# Editing a minibinder against glutamate 5-kinase

Target, glutamate 5-kinase (possibly a single domain of it): MGLREELQADLAEAFNTDLADAVLAFIGEYLGPGVWDPVNETTTAQPATYTGRGVLSRYEDSRIDNINILVGDLRLTALANEVTDTPGVGHKITAPDLMDRAKQVVYLVKSVRADAASATYRIQLRKA

Starting binder: SLEEERRRLENRFESIENKRFKRLEKEIEGASDEEKEKKLEQFAELMKDIKKLFDDEIELIENQ

This is the structural model for those sequences.
């Protein structure tokens, strides 16, 4: 088993047990590249969805510069091997509200980074 | 108890960190000084991000 896979397994176990109360499911949505339909002579956007689970957290105040990271932006840390597609800027992610887990909120993805081991995505979310 | 849950979370993070550090040591064996420094910096950043997950959970359970 490679180093990335070991870390992902350790984090998945933690997500299932020690961190279970903090872990939430989310759904991502985007429109893929258009596909030419020669029958109808149109280009049709290809909607796509994907799923994952992760932890929402606030950015530290020192990270908020009101230029790239705004007050109210959230970080979603997700196991990369469990997200069923690749998150990207401009995608919509539907996940529980940070303050009210019974409420679902649509967020816009403002940035996506993988960690140094490529085990997790770190996704910057802003309320739509 | 709250103390037992806190220790469990701290131990879990420490286990992940130690396992990953041992693998890092093997990865950088024989690497250039520049590559070692880069990988150590990346390791520290990674552990900080992972630790935040556990620290936030500890804070949650202690404030209940």
């Amino acid at each position: 088993m490679g180093l990335r896979e070991e870390l992902q397994a350790d984090l998945a176990e933690a997500f299932n047990t020690d961190l279970a109360d903090a872990v939430l499911a989310f759904i991502g949505e985007y429109l893929g590249p258009g596909v030419w339909d020669p029958v109808n002579e149109t280009t049709t956007a290809q909607p796509a969805t994907y799923t994952g689970r992760g932890v929402l957290s606030r950015y530290e105040d020192s990270r908020i510069d009101n230029i790239n990271i705004l007050v109210g932006d959230l970080r979603l840390t997700a196991l990369a091997n469990e997200v069923t597609d690749t998150p990207g800027v401009g995608h919509k992610i539907t996940a529980p509200d940070l303050m009210d887990r019974a409420k679902q909120v649509v967020y816009l993805v403002k940035s996506v980074r993988a960690d140094a081991a490529s085990a997790t995505y770190r996704i910057q979310l802003r309320k739509a | 108890s709250l103390e037992e849950e806190r220790r469990r979370l701290e131990n879990r993070f420490e286990s992940i960190e130690n396992k990953r550090f041992k693998r890092l040591e093997k990865e950088i064996e024989g690497a250039s000084d520049e590559e070692k420094e880069k990988k150590l910096e990346q390791f520290a950043e990674l552990m900080k991000d992972i630790k935040k997950l556990f620290d936030d959970e500890i804070e949650l359970i202690e404030n209940q």

All structures and binding effects here come from computation, and none has been measured.

## Mutant 1

Q: How does R23->Q, in the binder's first helix, compare with the starting design?

A: Predicted affinity is higher, and this mutant becomes the running best. The arginine hydrogen-bonded to the backbone of target M1, lay against L3 and formed a salt bridge with E6. Glutamine hydrogen-bonds to the backbone of target M1 and G2 and rests against L3 and E6, while binder R20 picks up salt bridges to target E6 and D10. Some polar contacts elsewhere are lost, but a shorter, neutral amide seems to suit the exposed backbone at the target's N-terminus.

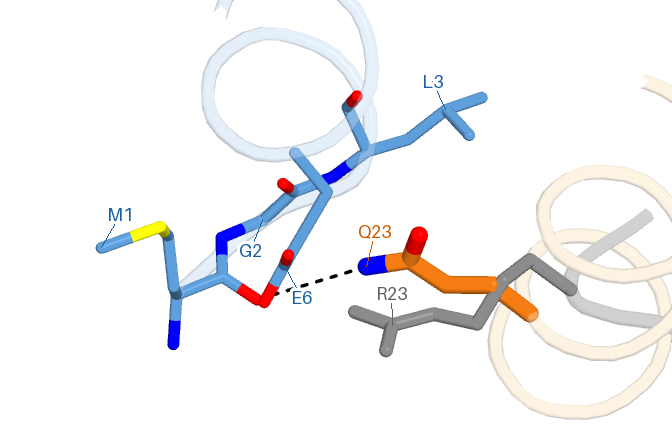
Close-up of R23->Q with target M1, G2, L3 and E6, showing the old side chain in gray, the new one in orange and the target's residues in blue. The close-ups each come from a single predicted structure, whose polar contacts are dashed; the discussion ignores those that don't recur across predictions.

## Mutant 2

Q: With Q23 in place, what comes of R20->K + E57->L, one edit in each helix?

A: The mutant scores far below the running best. Binder R20 lay along target L3, E6 and L7 and paired with E6 and D10, while binder E57 rested on target L19 near D21. The mutant cannot be placed reliably on the target, so there are no new contacts to interpret, and neither edit can be blamed alone.

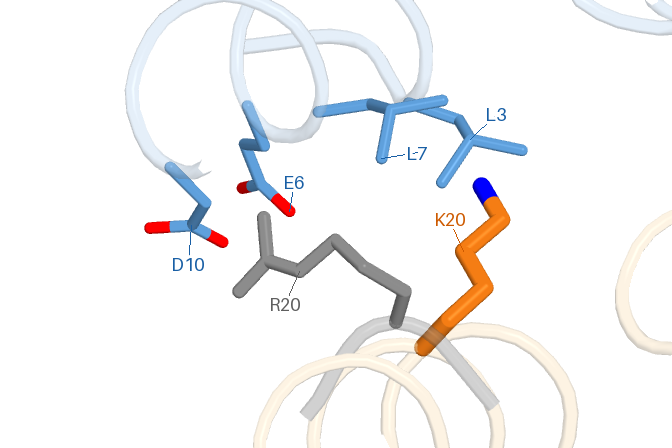
Close-up of R20->K with target L3, E6, L7 and D10.

## Mutant 3

Q: What does L53->Y do in the binder's second helix?

A: It is predicted to destabilize the complex severely. Leucine sat against V55 and T77 on the target's strands, and with tyrosine no trustworthy binding arrangement emerges. A plausible inference is that this spot fits a compact aliphatic group and cannot take a larger, rigid ring with a polar tip.

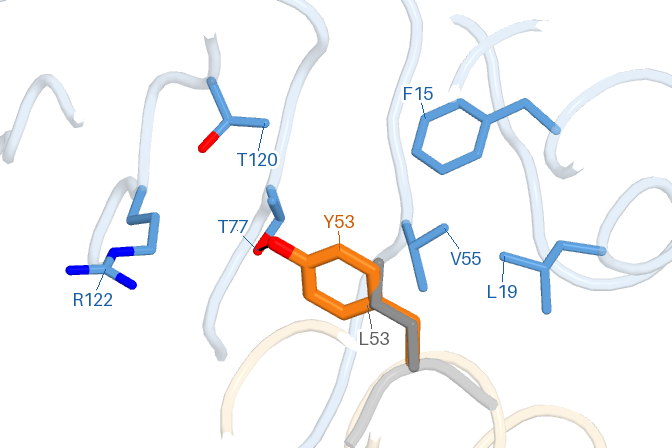
Close-up of L53->Y with target F15, L19, V55, T77, T120 and R122.

## Mutant 4

Q: How does the binder fare with R20->A in the first helix?

A: It scores above the running best and replaces it, so Q23 and A20 carry forward. Alanine gives up the arginine's salt bridges to target E6 and D10 and only grazes target L3. Elsewhere, binder D49 gains a salt bridge to target R75 as binder K52 leaves that residue. Exposed salt bridges often contribute little, and removing a long side chain may let the binder settle better against the target's first helix.

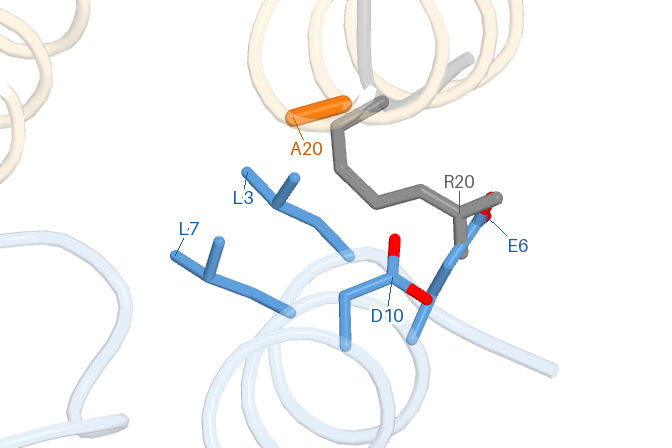
Close-up of R20->A with target L3, E6, L7 and D10.

## Mutant 5

Q: What follows from reversing a charge in the second helix with E57->R?

A: Predicted affinity is lower than for the running best. The glutamate rested on target L19, close to the like charge of D21. Arginine keeps the L19 contact and forms a salt bridge with D21, which looks favorable on paper. The contacts do not explain this result.

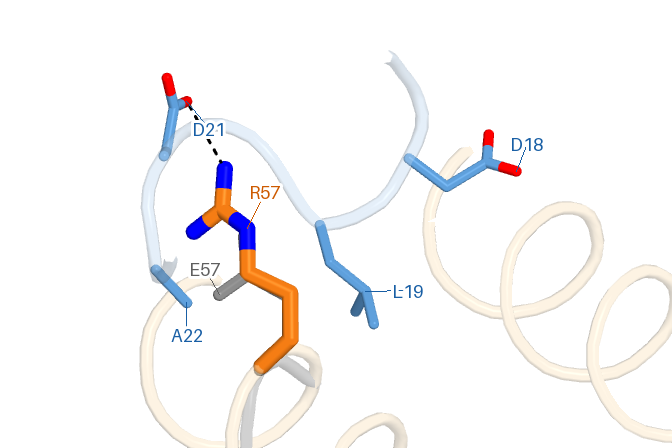
Close-up of E57->R with target D18, L19, D21 and A22.

## Mutant 6

Q: How does M47->I, a hydrophobic swap in the second helix, turn out?

A: This mutant scores below the running best. Methionine just brushed target L7, and isoleucine makes no lasting contact with the target. Binder I16, K19 and A20 gain contacts along the target's first helix, but binder E27 loses its hydrogen bond to the backbone of target L3, and binder Q42 leaves target A116. The branched side chain may change how the binder's helices sit together.

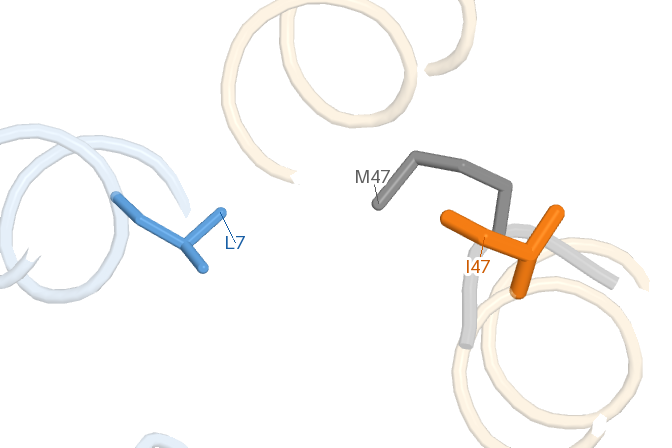
Close-up of M47->I with target L7.

## Mutant 7

Q: What is the effect of A20->K in the first helix?

A: Predicted affinity is much lower. Where alanine only skimmed target L3, lysine lies against L3 and L7 and hydrogen-bonds to the L3 backbone, while binder E27 loses its own bond to that backbone. Both arginine and lysine fare worse than alanine here, suggesting that a long, charged side chain fits poorly beside these leucines, even when it adds contacts.

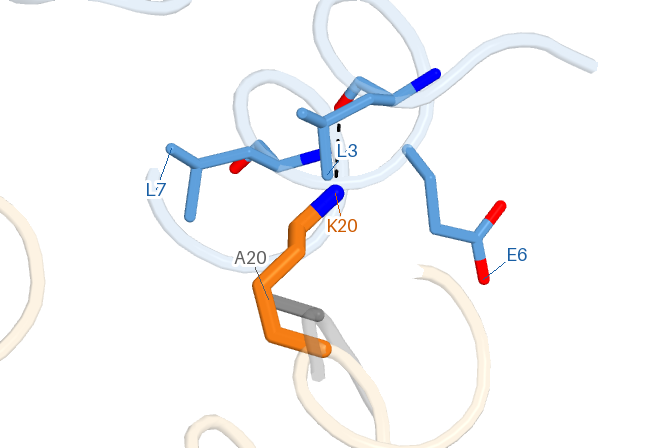
Close-up of A20->K with target L3, E6 and L7.

## Mutant 8

Q: How does R12->L + L46->H, with an edit in each helix, compare with the running best?

A: The pair is predicted to destabilize the complex greatly. Binder R12 formed salt bridges with target E13 and D18 and a hydrogen bond to the D10 backbone, whereas leucine hardly reaches target A14 and D18. At binder position 46, histidine abandons target L7, stays against D115, meets S118 and R122, and hydrogen-bonds to S118 and T120. Either the lost charge pairing or the lost hydrophobic contact could be responsible.

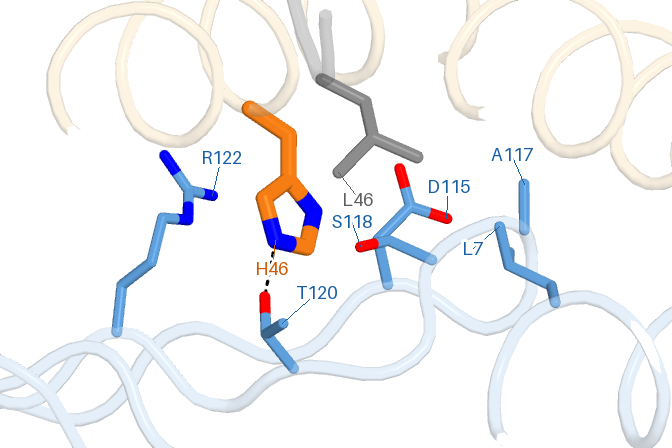
Close-up of L46->H with target L7, D115, A117, S118, T120 and R122.

## Mutant 9

Q: What happens with I50->T + D56->S, both in the second helix?

A: Predicted affinity is about the same, and the running best stands. Binder I50 lay against target L7 and L11, while threonine only brushes L11. Binder D56 grazed target S57, and serine lightly touches A22, V55 and L56 as well. New contacts appear, including a salt bridge from binder K52 to target E60 and a hydrogen bond from binder E57 to the backbone of target D21. Gains may offset losses, or both edits may matter little.

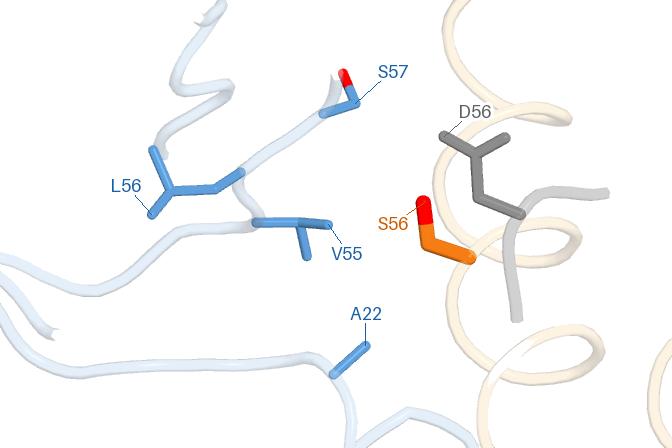
Close-up of D56->S with target A22, V55, L56 and S57.

## Mutant 10

Q: What does L46->K do to the second helix's fit?

A: The edit is predicted to destabilize the complex. Leucine spanned target L7 and D115. Lysine forms a salt bridge with D115 and lies against S118 and R122, but leaves L7, and binder Q42 loses target A116. Histidine took a similar path, which suggests that polar side chains here turn away from a patch better served by a nonpolar one.

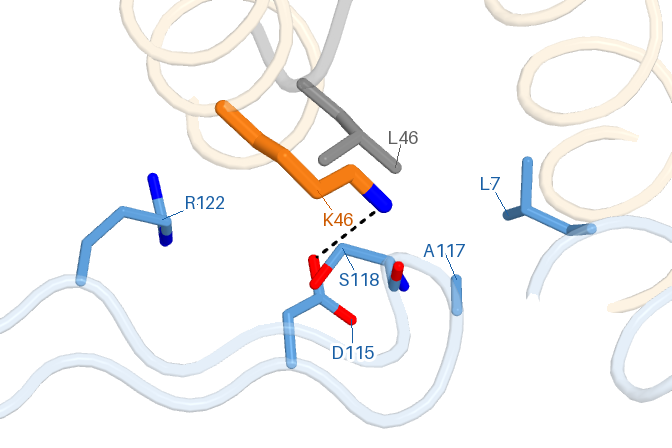
Close-up of L46->K with target L7, D115, A117, S118 and R122.

## Mutant 11

Q: Where does K19->R + L46->M, one edit per helix, leave the design?

A: Predicted affinity is higher, and both edits join Q23 and A20 in the running best. Binder K19 paired with target D10, while arginine bridges both E6 and D10 and rests against E6. Methionine trades leucine's contact with target L7 for a position along the loop of D115, A116 and A117, and binder A20 now meets target L7. A broad guanidinium group suits neighboring acids, and a flexible nonpolar chain suits an alanine-rich loop, but this mutant cannot apportion the credit.

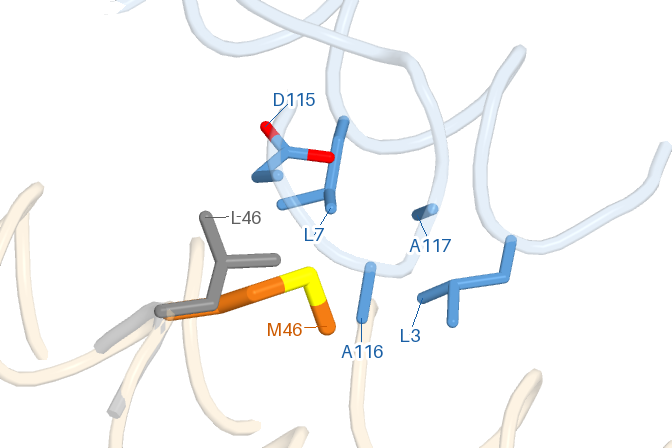
Close-up of L46->M with target L3, L7, D115, A116 and A117.

## Mutant 12

Q: How does D49->H + E57->R, in the second helix, fare on this background?

A: It scores below the running best. Binder D49 formed salt bridges with target R75 and R122. Histidine instead lies against R122 and hydrogen-bonds to it, while binder E45 gains a salt bridge there. Binder R57 again keeps target L19 and pairs with D21. Since E57->R lowered predicted affinity alone, it is the likelier cause.

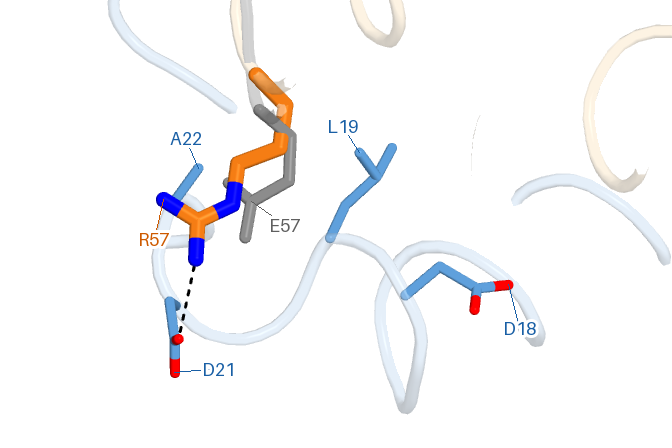
Close-up of E57->R with target D18, L19, D21 and A22.

## Mutant 13

Q: What comes of R7->Q, near the start of the first helix?

A: The mutant scores level with the running best and is not kept. Neither arginine nor glutamine holds a contact with the target, so the charge at this binder position appears to matter little.

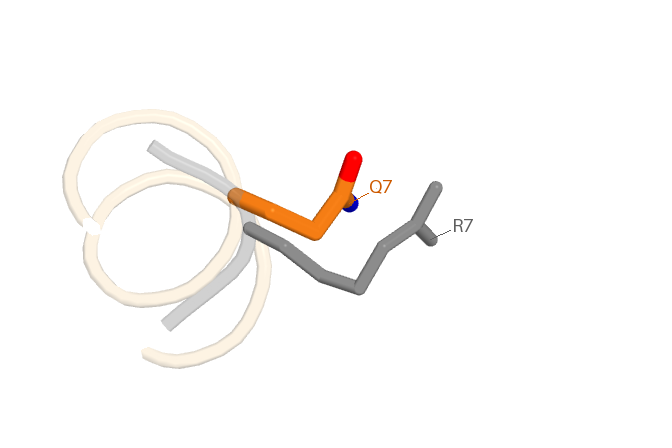
Close-up of R7->Q, with no target residue near enough to be drawn.

## Mutant 14

Q: What is the result of N11->D + D49->H, one edit in each helix?

A: Predicted affinity is essentially unchanged, so the running best stays. Binder position 11 has no stable target contact as either residue. Binder H49 replaces the aspartate's salt bridges with a hydrogen bond and close contact to target R122, and binder E45 again pairs with that arginine, perhaps making up the difference.

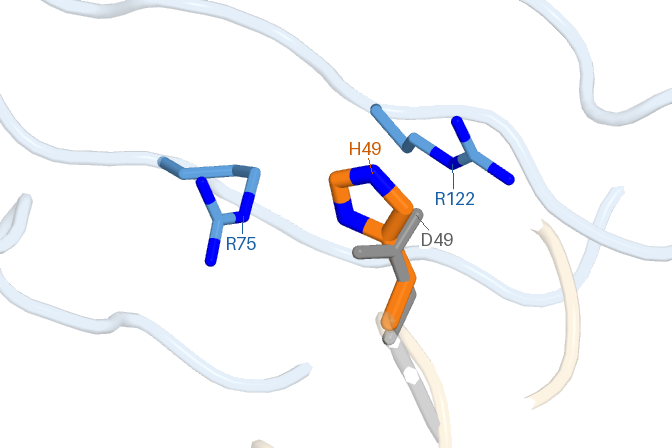
Close-up of D49->H with target R75 and R122.

## Mutant 15

Q: What does adding a charge to the second helix with Q42->E do?

A: It is predicted neither to stabilize nor to destabilize the complex, and is not carried forward. Glutamate rests against target A116 just as glutamine did. The side chains are nearly the same shape, so this contact probably depends more on shape than on charge.

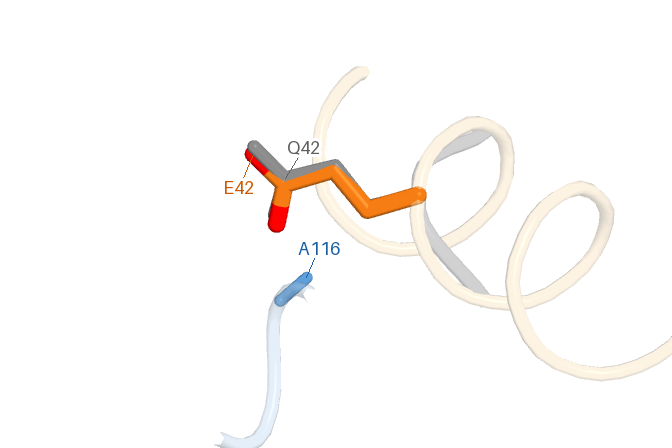
Close-up of Q42->E with target A116.

## Mutant 16

Q: How does D49->H fare on its own?

A: It scores about even with the running best, which keeps D49. Once more the salt bridges to target R75 and R122 give way to a histidine hydrogen-bonded to R122, with binder E45 supplying the charge pairing. The aspartate therefore seems replaceable, which further implicates E57->R in mutant 12.

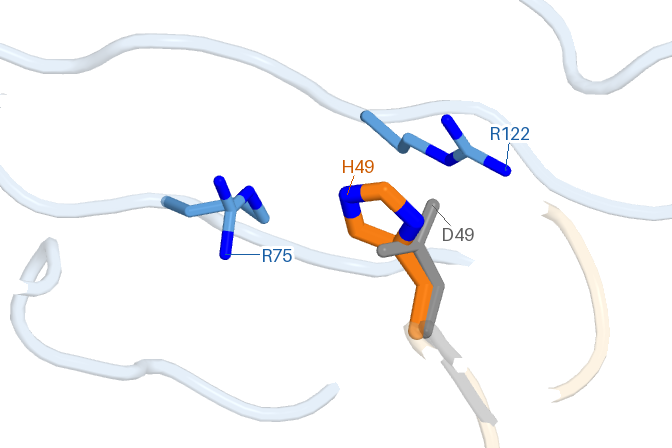
Close-up of D49->H with target R75 and R122.

## Mutant 17

Q: What happens when R19->K restores the first helix's original lysine while M46 stays?

A: Predicted affinity is lower, so R19 remains. Arginine reached both E6 and D10 on the target, whereas lysine lies against and pairs with D10 alone. Binder Q23 also slips off target E6. This isolates an advantage of arginine over lysine, possibly from its contact with E6, but leaves the contribution of M46 unsettled.

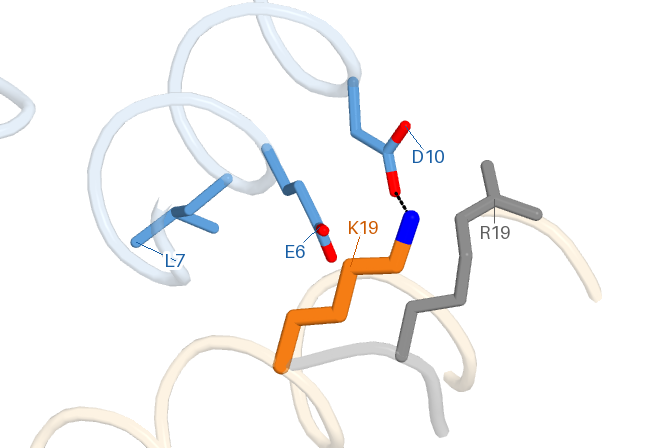
Close-up of R19->K with target E6, L7 and D10.

## Mutant 18

Q: What does R19->N do at the same position?

A: The mutant scores on a par with the running best and does not displace it. Asparagine loses the salt bridges, yet still rests against target E6 and hydrogen-bonds to D10. Arginine and asparagine both engage these acids while lysine misses E6, so reaching both may count for more than a positive charge.

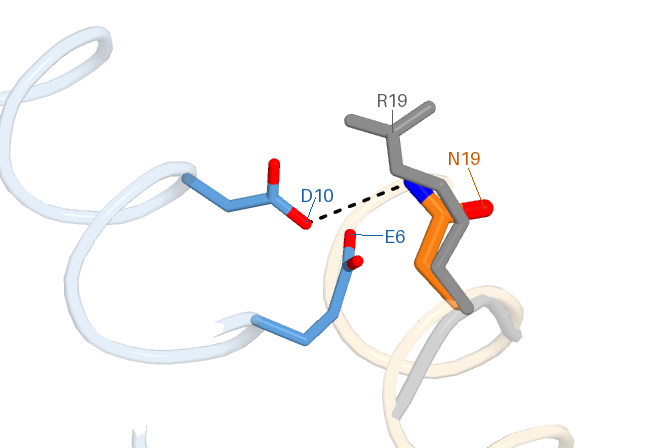
Close-up of R19->N with target E6 and D10.

## Mutant 19

Q: How does Q23->E + E27->D, both in the first helix, turn out?

A: Predicted affinity hardly changes, and neither edit is kept. Binder E23 lies against target G2, L3 and E6 as glutamine did, despite the like charge of E6. Binder position 27 only grazes target L3 before and after. Glutamine and glutamate are similar in size, so the fit at position 23 may owe more to length than to charge.

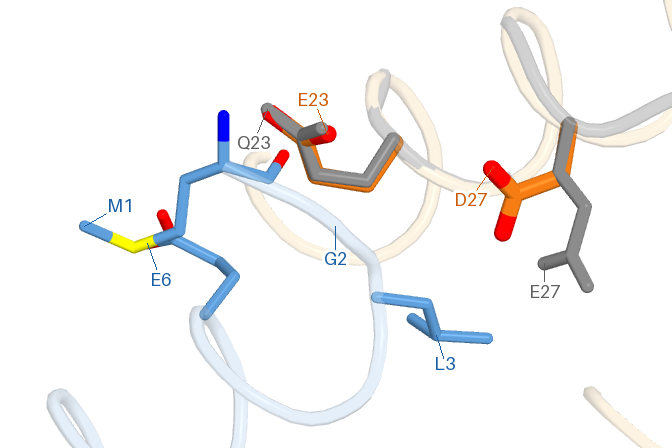
Close-up of Q23->E + E27->D with target M1, G2, L3 and E6.

## The best design

The best design overall is mutant 11, which carries K19->R + R20->A + R23->Q + L46->M. It scores far above the starting design, and its interface is predicted with confidence.

Final binder: SLEEERRRLENRFESIENRAFKQLEKEIEGASDEEKEKKLEQFAEMMKDIKKLFDDEIELIENQ

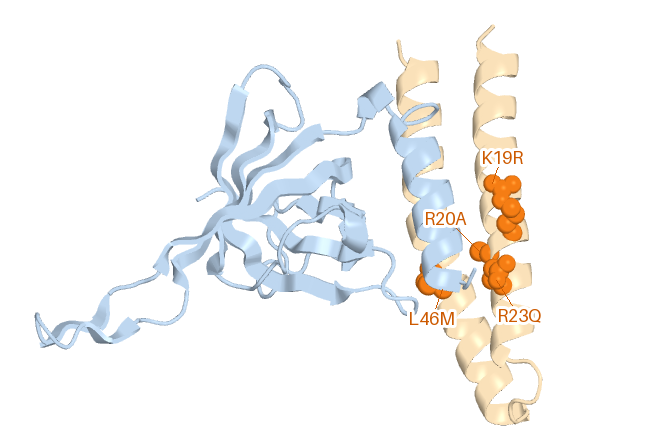
The whole final complex, with the target in pale blue, the binder in pale orange and the side chains that differ from the start as orange spheres.

## What this target wants from a binder

Along the binder's first helix, the predictions favor a residue at position 19 that engages both E6 and D10 of the target, such as arginine or asparagine. They favor a small side chain at 20, beside target L7, and one of glutamine's size at 23, against target G2, L3 and E6. Binder R8, L9 and R12 gather around target D18, and binder I16 meets target D10, though none of these is tested alone.

Along the second helix, the predictions favor a nonpolar residue at 46, such as methionine against target D115 to A117, and leucine at 53 against target V55 and T77. Binder I50 covers target L11, and the untested binder F54 covers target A14 and L19. Binder position 49 accepts aspartate or histidine beside target R122, and position 42 accepts glutamine or glutamate beside target A116.

The predictions argue against lysine at binder positions 19, 20 and 46, arginine at 20 and 57, isoleucine at 47 and tyrosine at 53. New salt bridges at 46 and 57 both come with lower predicted affinity, so on this surface the size and fit of a side chain appear to be better guides than charge pairing alone.